Q: Which two molecules are involved? Start with the sequences.

A: The target is YbaB, a conserved DNA-binding protein from Amycolatopsis. The binder is an antibody Fv, with its heavy chain marked H: and its light chain L:. Residues are numbered sequentially along each chain shown.

Target YbaB: MDGQLRYRELTSALREIRDALTEVRGIADSPDGLIRATTDGHGRLLELELDPRIYRSSDSQALTTAIADTVHAAAEAAEAEIARIGGKLLTPSTGC

Starting Fv: VH: EVQLQQSGPELVQPGASVKISCKTSGYTLTSNWIHWVKQSHGKSLEWIGGIYLNTGRTSYKQSFKDKATLTVDKSSSTAYMELNSLTSEDSAVYYCATATFGYWGQGTLVTVSA VL: DILLTQSPAILSVSPGERVSFSCRASQSIDENLHWFQQRINGSPRLLIEYADTLESGIPSRFSGSGSGTDFTLTINSVESEDIADYYCQQFDSSTATFGSGTKLEIK

Predicted structure:
Amino acid sequence: MDGQLRYRELTSALREIRDALTEVRGIADSPDGLIRATTDGHGRLLELELDPRIYRSSDSQALTTAIADTVHAAAEAAEAEIARIGGKLLTPSTGC
Amino acid sequence: EVQLQQSGPELVQPGASVKISCKTSGYTLTSNWIHWVKQSHGKSLEWIGGIYLNTGRTSYKQSFKDKATLTVDKSSSTAYMELNSLTSEDSAVYYCATATFGYWGQGTLVTVSA
Amino acid sequence: DILLTQSPAILSVSPGERVSFSCRASQSIDENLHWFQQRINGSPRLLIEYADTLESGIPSRFSGSGSGTDFTLTINSVESEDIADYYCQQFDSSTATFGSGTKLEIK
Repeated sequence: MDGQLRYRELTSALREIRDALTEVRGIADSPDGLIRATTDGHGRLLELELDPRIYRSSDSQALTTAIADTVHAAAEAAEAEIARIGGKLLTPSTGC
Repeated sequence: EVQLQQSGPELVQPGASVKISCKTSGYTLTSNWIHWVKQSHGKSLEWIGGIYLNTGRTSYKQSFKDKATLTVDKSSSTAYMELNSLTSEDSAVYYCATATFGYWGQGTLVTVSA
Repeated sequence: DILLTQSPAILSVSPGERVSFSCRASQSIDENLHWFQQRINGSPRLLIEYADTLESGIPSRFSGSGSGTDFTLTINSVESEDIADYYCQQFDSSTATFGSGTKLEIK
């Protein structure tokens, strides 16, 4: 009885976290403002926006590095949001 | 229209700290970098670093990593720069600017007096 | 470490003359070079981005050229309102560098 109730409470909390994670988005811009990346809660790239001014440079290695850095920053933002959601859903509010 | 409004002039003692602000308007709150630039009298512009308003992510020029601390208050769309352990070499005008440097604040004069 | 060297430090010309400002990068930066104007008591103002692209609202007497390491800002016919300091700048996605500047004086 008690073990079965605790199992249901755990699985319900895990479902709530999973559902909240489907809505997570991480967004980041490159420091020069020319690249924006958007990821989901798993760090998968959803959108990549490039300002046309980036085409004025022929340095493809610099561009790919800047894109990769921006995608990583978006994933880090998503991870921070995940941690915030998980802490809020799994622990009693200590800031309330 | 994008505007950057900086806090007023500061007269401070050596060894103290100062915190100056850059309030943004018309600049989207979640997706923008604010950069900080130093200009000493008779000298060129020197980039200090930048902060991403959405997350507080920072990028610093190496020489300023131990001098400047960049923070943001998302609710007020305000970026801050704190300068510590002030010396006369820190006396300058400090500007904030947008990511492409297309918009600049009016500048904040910091004077460190003996 | 990219250094931007501007020369000369001071340009002194008469109204209506053509003037050119030089900026040299320590290594190739393609077209990633921007020009700024700073009038006395004013904030810097973007004039030219990516070597040759005139910013909106900037008079057509301003133009930029160059690629690689050598860049030029030109004012075709100098006006009294052009009295200012002029800076070149490079931003390599994470850090920015400014040149030492050239002061424009009108005789």

Q: Where does the Fv sit, and how is each change judged?

A: The heavy chain covers a target strand and loop, Ala28 to Pro31, and reaches Ala73 on a helix. The light chain covers Arg53 and Arg56 on another helix, plus nearby loop residues. Both the structures and the outcomes here are computed, not measured: each complex is predicted, then scored at its interface. Real binding remains unknown. Each step changes the baseline, the best design so far.

Q: The first step is L:Phe91Ile, in CDR-L3. Phe91 lies against target Pro31 and Asp32. What does isoleucine do?

A: It is far inferior by the score, so the baseline stands. The model no longer places the Fv confidently, leaving no contacts to interpret for Ile91. Isoleucine is greasy but lacks a ring, so the loss of the flat aromatic face is a likely reason.

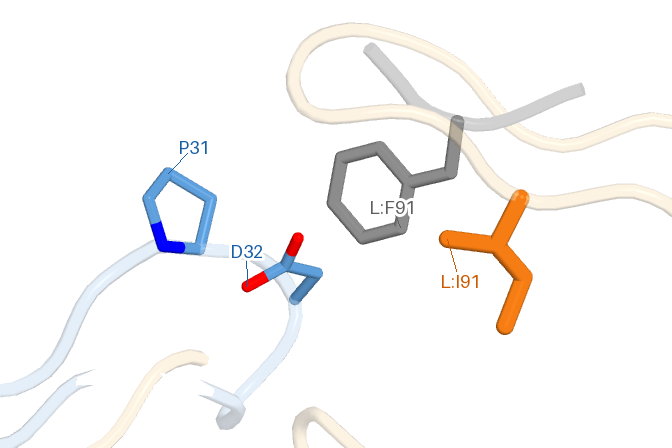
L:Phe91Ile beside target Pro31 and Asp32, with the old side chain in gray, the new one in orange and the target's residues in blue. The close-ups each come from a single predicted structure, whose polar contacts are dashed; the text goes by what most predictions agree on, which may be fewer bonds.

Q: Next is H:Trp33Ile in CDR-H1. Trp33 lies against target Asp29, Ser30 and Pro31, and its side chain hydrogen-bonds to the backbone of Asp29 and Ser30. How does isoleucine fare there?

A: By the score, this mutation is far inferior, and the baseline is kept. Again the predicted placement loses its confidence. Isoleucine is smaller and cannot hydrogen-bond through its side chain, so it probably cannot replace either of tryptophan's roles.

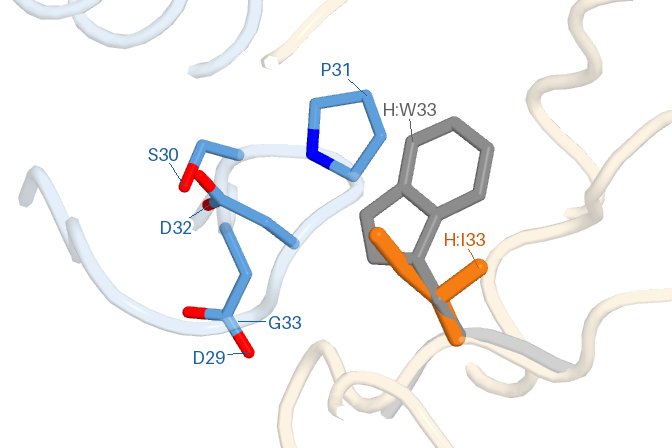
H:Trp33Ile laid onto the earlier design's pose, near target Asp29, Ser30, Pro31, Asp32 and Gly33.

Q: What about L:Asn32Gln in CDR-L1? Asn32 has no lasting contact with the target.

A: The mutation is superior by the score and becomes the new baseline. Gln32 now rests against target Ser57. Nearby, L:Glu31 lies against target Arg56, and the backbone of L:Tyr50 hydrogen-bonds to Arg56. The longer side chain plausibly helps by reaching Ser57 while staying polar.

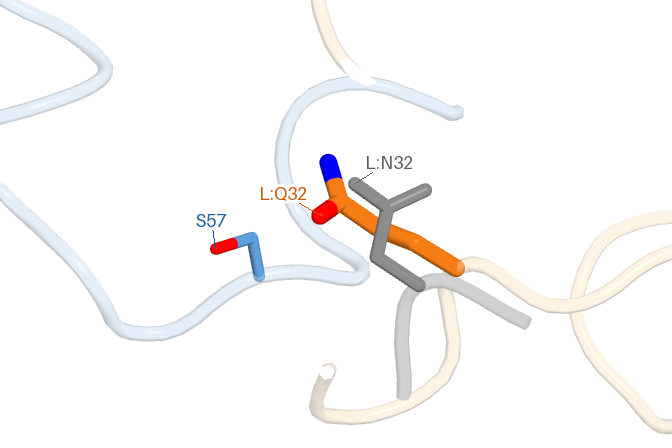
L:Asn32Gln beside target Ser57.

Q: Now L:Tyr50Asp, in CDR-L2. Tyr50 lies across target Arg53 and Arg56. What does an acid do between two arginines?

A: Its score is far inferior, and the baseline holds. Opposite charges might look promising, but the prediction gives no reliable placement. Aspartate is small and has no ring, so it likely cannot supply the broad surface tyrosine offers the arginines.

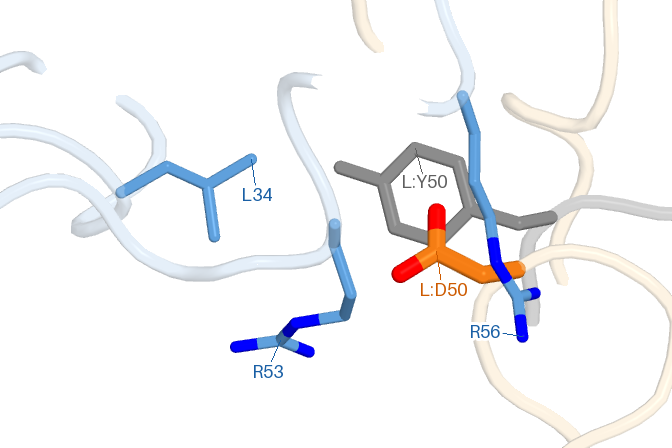
L:Tyr50Asp near target Leu34, Arg53 and Arg56.

Q: The next step is H:Arg57His in CDR-H2. In the baseline, Arg57 rests on target Ala73 and forms a salt bridge with target Glu76. Does histidine serve there?

A: It is inferior by the score, so Arg57 stays. His57 only grazes Glu76 and loses the contact with Ala73. Histidine is shorter and usually carries less positive charge, which probably weakens its hold on this helix.

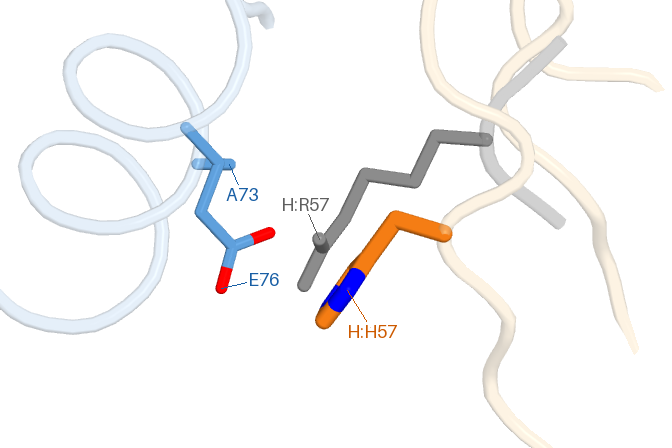
H:Arg57His beside target Ala73 and Glu76.

Q: Back to CDR-L3, with L:Phe91His. What does histidine do against target Pro31 and Asp32?

A: This one is superior by the score, and the baseline now carries His91. Its own contact shrinks to a light touch on Asp32, while the backbone of L:Ser93 gains a hydrogen bond to Asp32. Elsewhere, H:Arg57 loses its salt bridge with target Glu76. Histidine keeps an aromatic ring and adds polarity, which may suit a spot beside an acid better than isoleucine does, though the contacts only partly explain the gain.

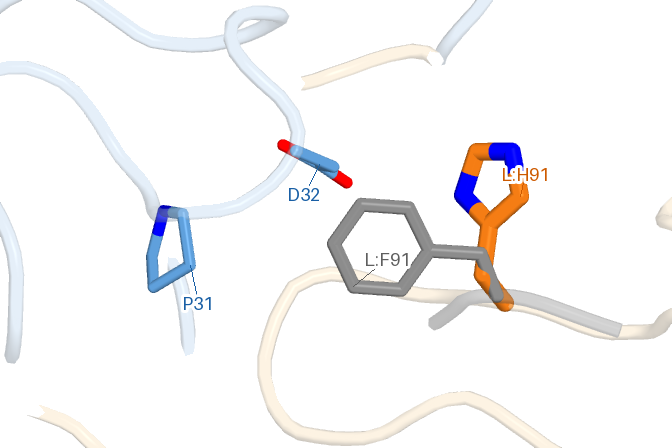
L:Phe91His beside target Pro31 and Asp32.

Q: Consider L:Glu31Ala in CDR-L1. Glu31 forms a salt bridge with target Arg56, lies against it and shares a backbone-to-backbone hydrogen bond with it. What if only a methyl group remains?

A: The result is inferior by the score; Glu31 stays in the baseline. Ala31 keeps the backbone bond and still touches Arg56, but the salt bridge disappears. That makes the lost charge pairing the likeliest cause.

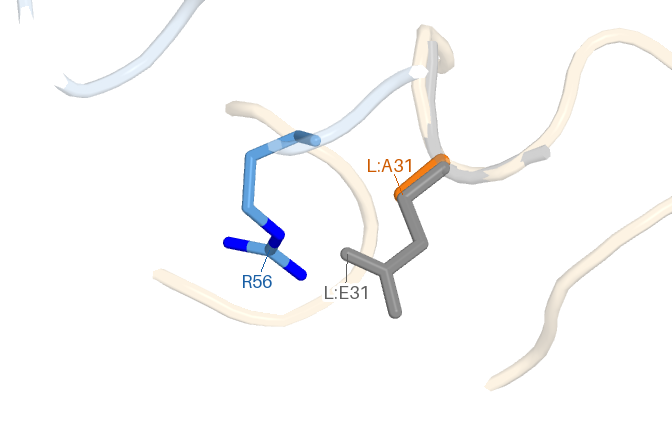
L:Glu31Ala beside target Arg56.

Q: And L:Glu31Ile, at the same position but with a bulkier greasy side chain?

A: Far inferior by the score, it leaves the baseline alone. Ile31 still lies against Arg56, but both the salt bridge and the backbone bond are gone. H:Tyr52 also loses a hydrogen bond to target Asp29, and L:Gln32 leaves Ser57. A greasy side chain cannot pair with arginine's charge, and its bulk may add to the disturbance.

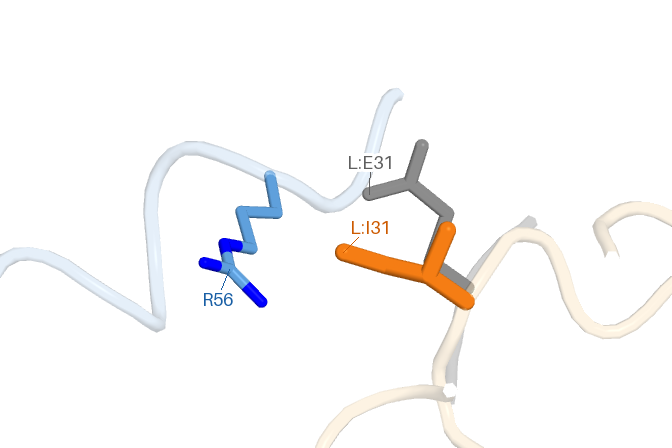
L:Glu31Ile beside target Arg56.

Q: Next, L:Glu49Arg. This framework residue borders CDR-L2 and forms a salt bridge with target Arg53. What follows from reversing its charge?

A: The mutation proves far inferior by the score, and the baseline remains. The model has no firm placement for the complex. Arginine facing arginine should repel where glutamate attracts, a plausible reason for the drop.

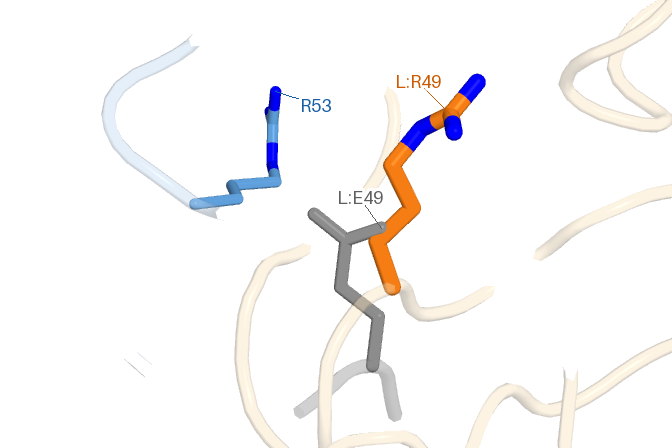
L:Glu49Arg beside target Arg53.

Q: How about L:Thr53Tyr in CDR-L2, where Thr53 hydrogen-bonds to target Arg56?

A: By the score it is inferior, so threonine remains. Tyr53 lies against Arg56 but loses the hydrogen bond. The larger ring adds surface, yet that apparently does not repay the lost polar contact.

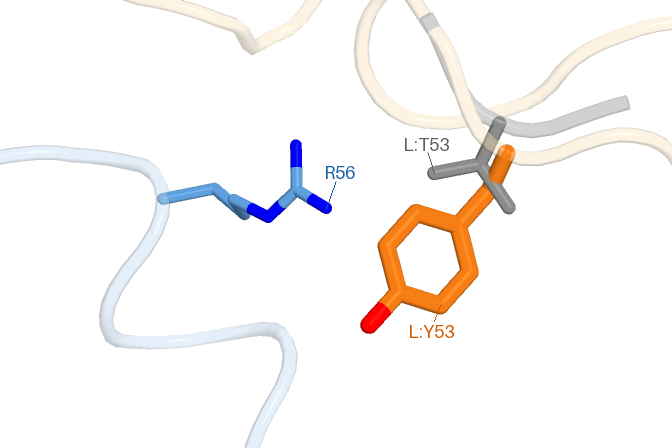
L:Thr53Tyr beside target Arg56.

Q: Then L:Tyr50Trp, swapping one aromatic residue for a larger one over target Arg53 and Arg56?

A: It comes out inferior by the score, and Tyr50 is retained. Trp50 keeps both arginine contacts and the backbone hydrogen bond to Arg56, and also reaches target Leu34. However, L:Gln32 no longer rests against Ser57. The extra bulk may disturb that neighbour, so more contact at one position does not guarantee a better interface.

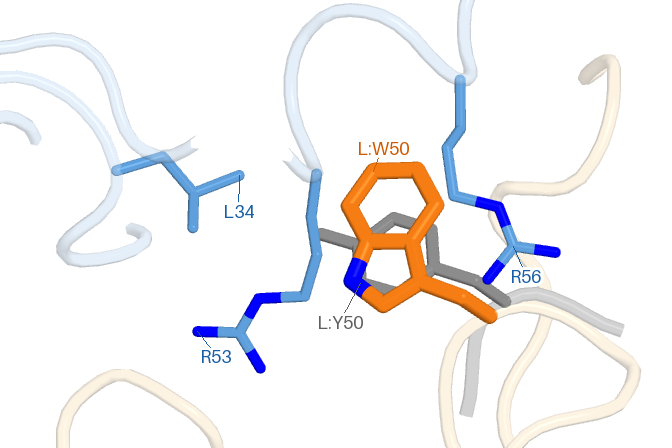
L:Tyr50Trp near target Leu34, Arg53 and Arg56.

Q: At L:31 again, L:Glu31Lys puts a positive charge opposite target Arg56. What does the prediction say?

A: It says far inferior by the score; the baseline keeps glutamate. Lys31 has only a faint contact with Arg56. The backbone bond from L:Tyr50 and the salt bridge from L:Asp52, both to Arg56, vanish too. Repulsion between like charges is the simplest explanation.

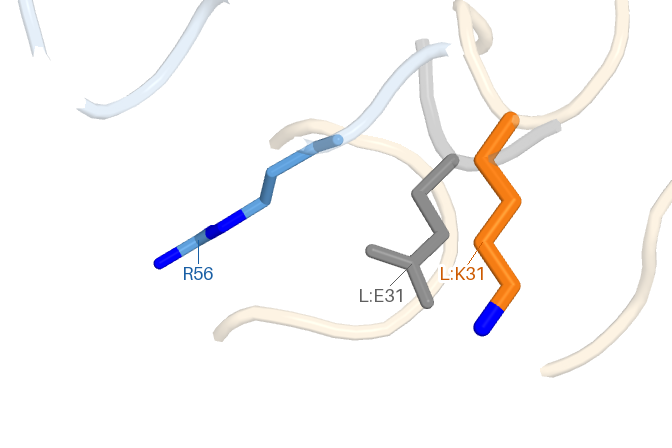
L:Glu31Lys beside target Arg56.

Q: What does L:Ser93Glu do in CDR-L3? The backbone of Ser93 hydrogen-bonds to target Asp32.

A: It is inferior by the score, and serine stays. Glu93 loses that bond and lies against target Pro31 and Ala66, with its negative charge near target Asp69. Putting an acid close to another acid probably costs more than the new contacts return.

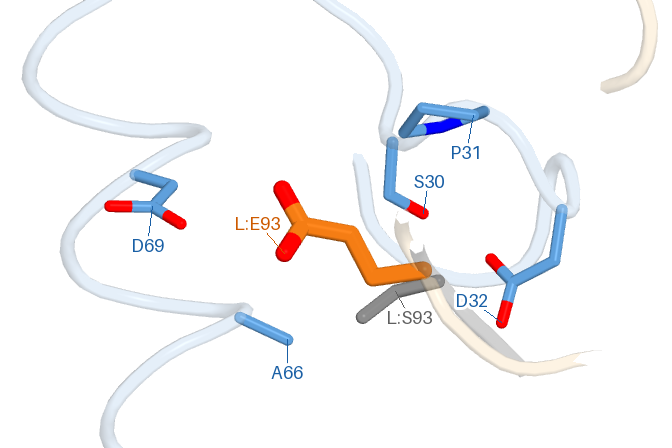
L:Ser93Glu near target Ser30, Pro31, Asp32, Ala66 and Asp69.

Q: Turn to H:Tyr52Asp in CDR-H2. Tyr52 lies against target Ala28 and Asp29, and hydrogen-bonds to Asp29's backbone and side chain. What happens with aspartate?

A: The score is superior, so Asp52 joins the baseline. It keeps the hydrogen bond to Asp29's backbone but gives up the ring's contacts, and it sits near Asp29's like charge. In return, the backbone of H:Asn32 bonds to Asp29, the side chain of H:Asn54 bonds to the backbone of target Ile27, and H:Thr55 rests against Ala28. The smaller side chain may give these neighbours room; the nearby like charge remains a drawback.

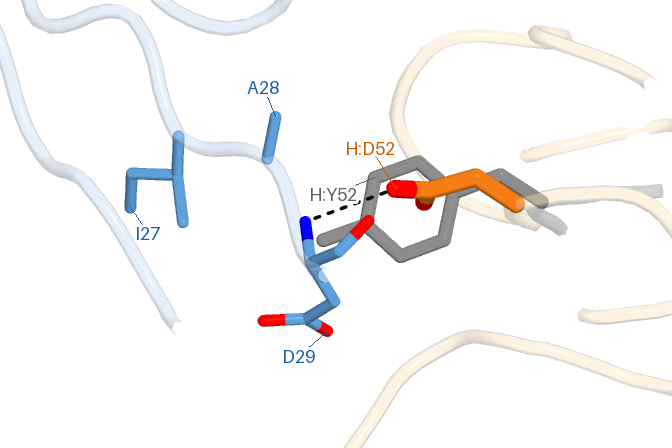
H:Tyr52Asp near target Ile27, Ala28 and Asp29.

Q: What about H:Gly102Ala in CDR-H3, where glycine has no lasting contact with the target?

A: It is level with the baseline by the score, so glycine is kept. Ala102 makes no lasting contact either. H:Arg57 no longer rests on target Ala73, yet the score hardly responds, and the contacts do not explain why.

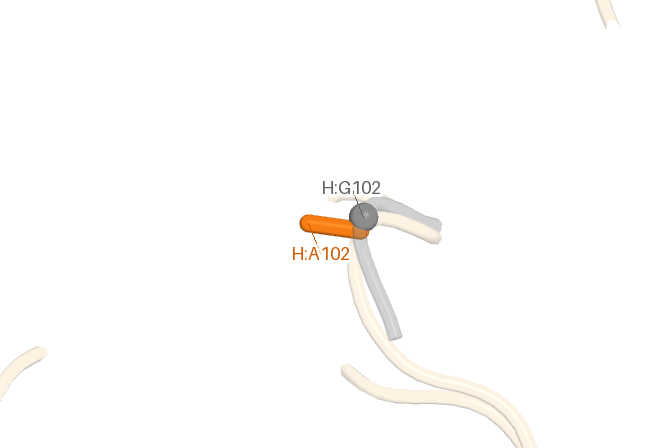
H:Gly102Ala, with no target residue close enough to be drawn.

Q: Also in CDR-H3, H:Thr100Gln. Thr100 only brushes target Asp32 and Arg53. Does a longer polar side chain matter?

A: The score is about equal, and the baseline is unchanged. Gln100 hydrogen-bonds to Asp32's backbone and lies against Arg53. Those contacts look useful, but they bring no predicted gain, and nothing in the pose shows what offsets them.

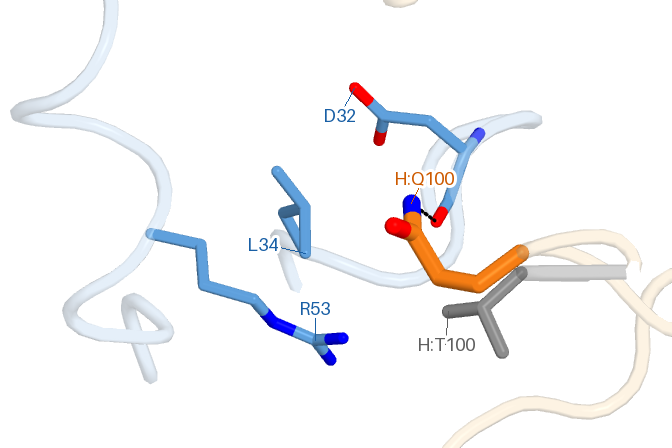
H:Thr100Gln near target Asp32, Leu34 and Arg53.

Q: And H:Thr28Ser in CDR-H1, where Thr28 has a slight contact with target Arg36?

A: There is no real difference by the score, so threonine stays. Ser28 loses even that slight contact. The change is small and the original contact weak, which probably explains the flat result.

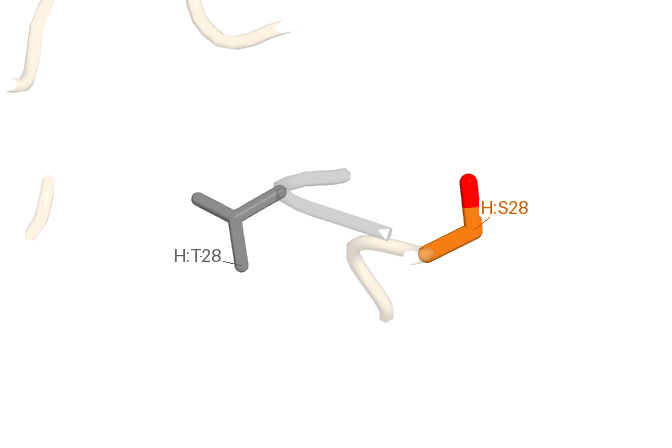
H:Thr28Ser, with the old binder laid onto the new pose and no target residue close enough to be drawn.

Q: Which design is best overall?

A: It is the baseline carrying L:Asn32Gln, L:Phe91His and H:Tyr52Asp. It is far superior to the start by the score, and its predicted interface is confident.

Final Fv: VH: EVQLQQSGPELVQPGASVKISCKTSGYTLTSNWIHWVKQSHGKSLEWIGGIDLNTGRTSYKQSFKDKATLTVDKSSSTAYMELNSLTSEDSAVYYCATATFGYWGQGTLVTVSA VL: DILLTQSPAILSVSPGERVSFSCRASQSIDEQLHWFQQRINGSPRLLIEYADTLESGIPSRFSGSGSGTDFTLTINSVESEDIADYYCQQHDSSTATFGSGTKLEIK

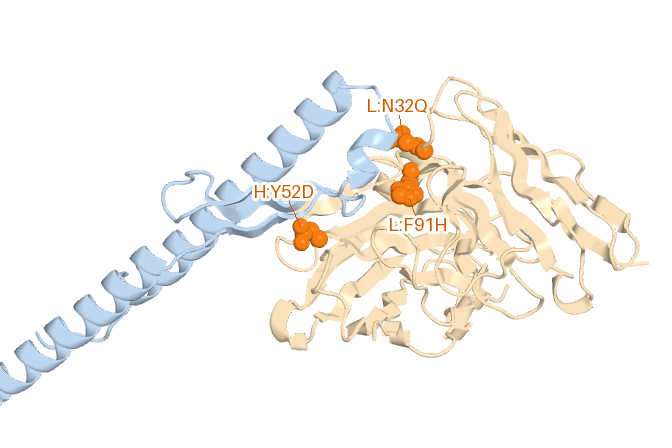
The whole final complex, with the target in pale blue, the binder in pale orange and the side chains that differ from the start as orange spheres.

Q: So what does this target want from a binder?

A: The predictions favor a light chain that meets the Arg53 and Arg56 patch with acids at L:31 and L:49, each in a salt bridge. At L:31, removing the charge hurts, while isoleucine or lysine hurts far more. L:50 favors tyrosine: aspartate fails badly, and tryptophan also falls short. L:53 favors a small side chain that hydrogen-bonds to Arg56, and L:32 a polar one long enough to reach Ser57.

Around Pro31 and Asp32, L:91 favors histidine over phenylalanine, with isoleucine far behind. L:93 favors serine over glutamate, which sits too near Asp69.

On the heavy chain, H:33 favors tryptophan, which combines broad contact with hydrogen bonding along the Asp29 strand and loop. H:52 favors compact aspartate over tyrosine, although its charge near Asp29 is not ideal. H:57 favors arginine over histidine, but its salt bridge with Glu76 seems dispensable, since the design improves with L:Phe91His even as that bridge disappears.

Avoid positive charge facing the arginines, and avoid trading tryptophan at H:33 or the ring at L:91 for isoleucine. Extra contacts alone are a poor guide: L:Tyr50Trp and H:Thr100Gln both add some without a predicted gain.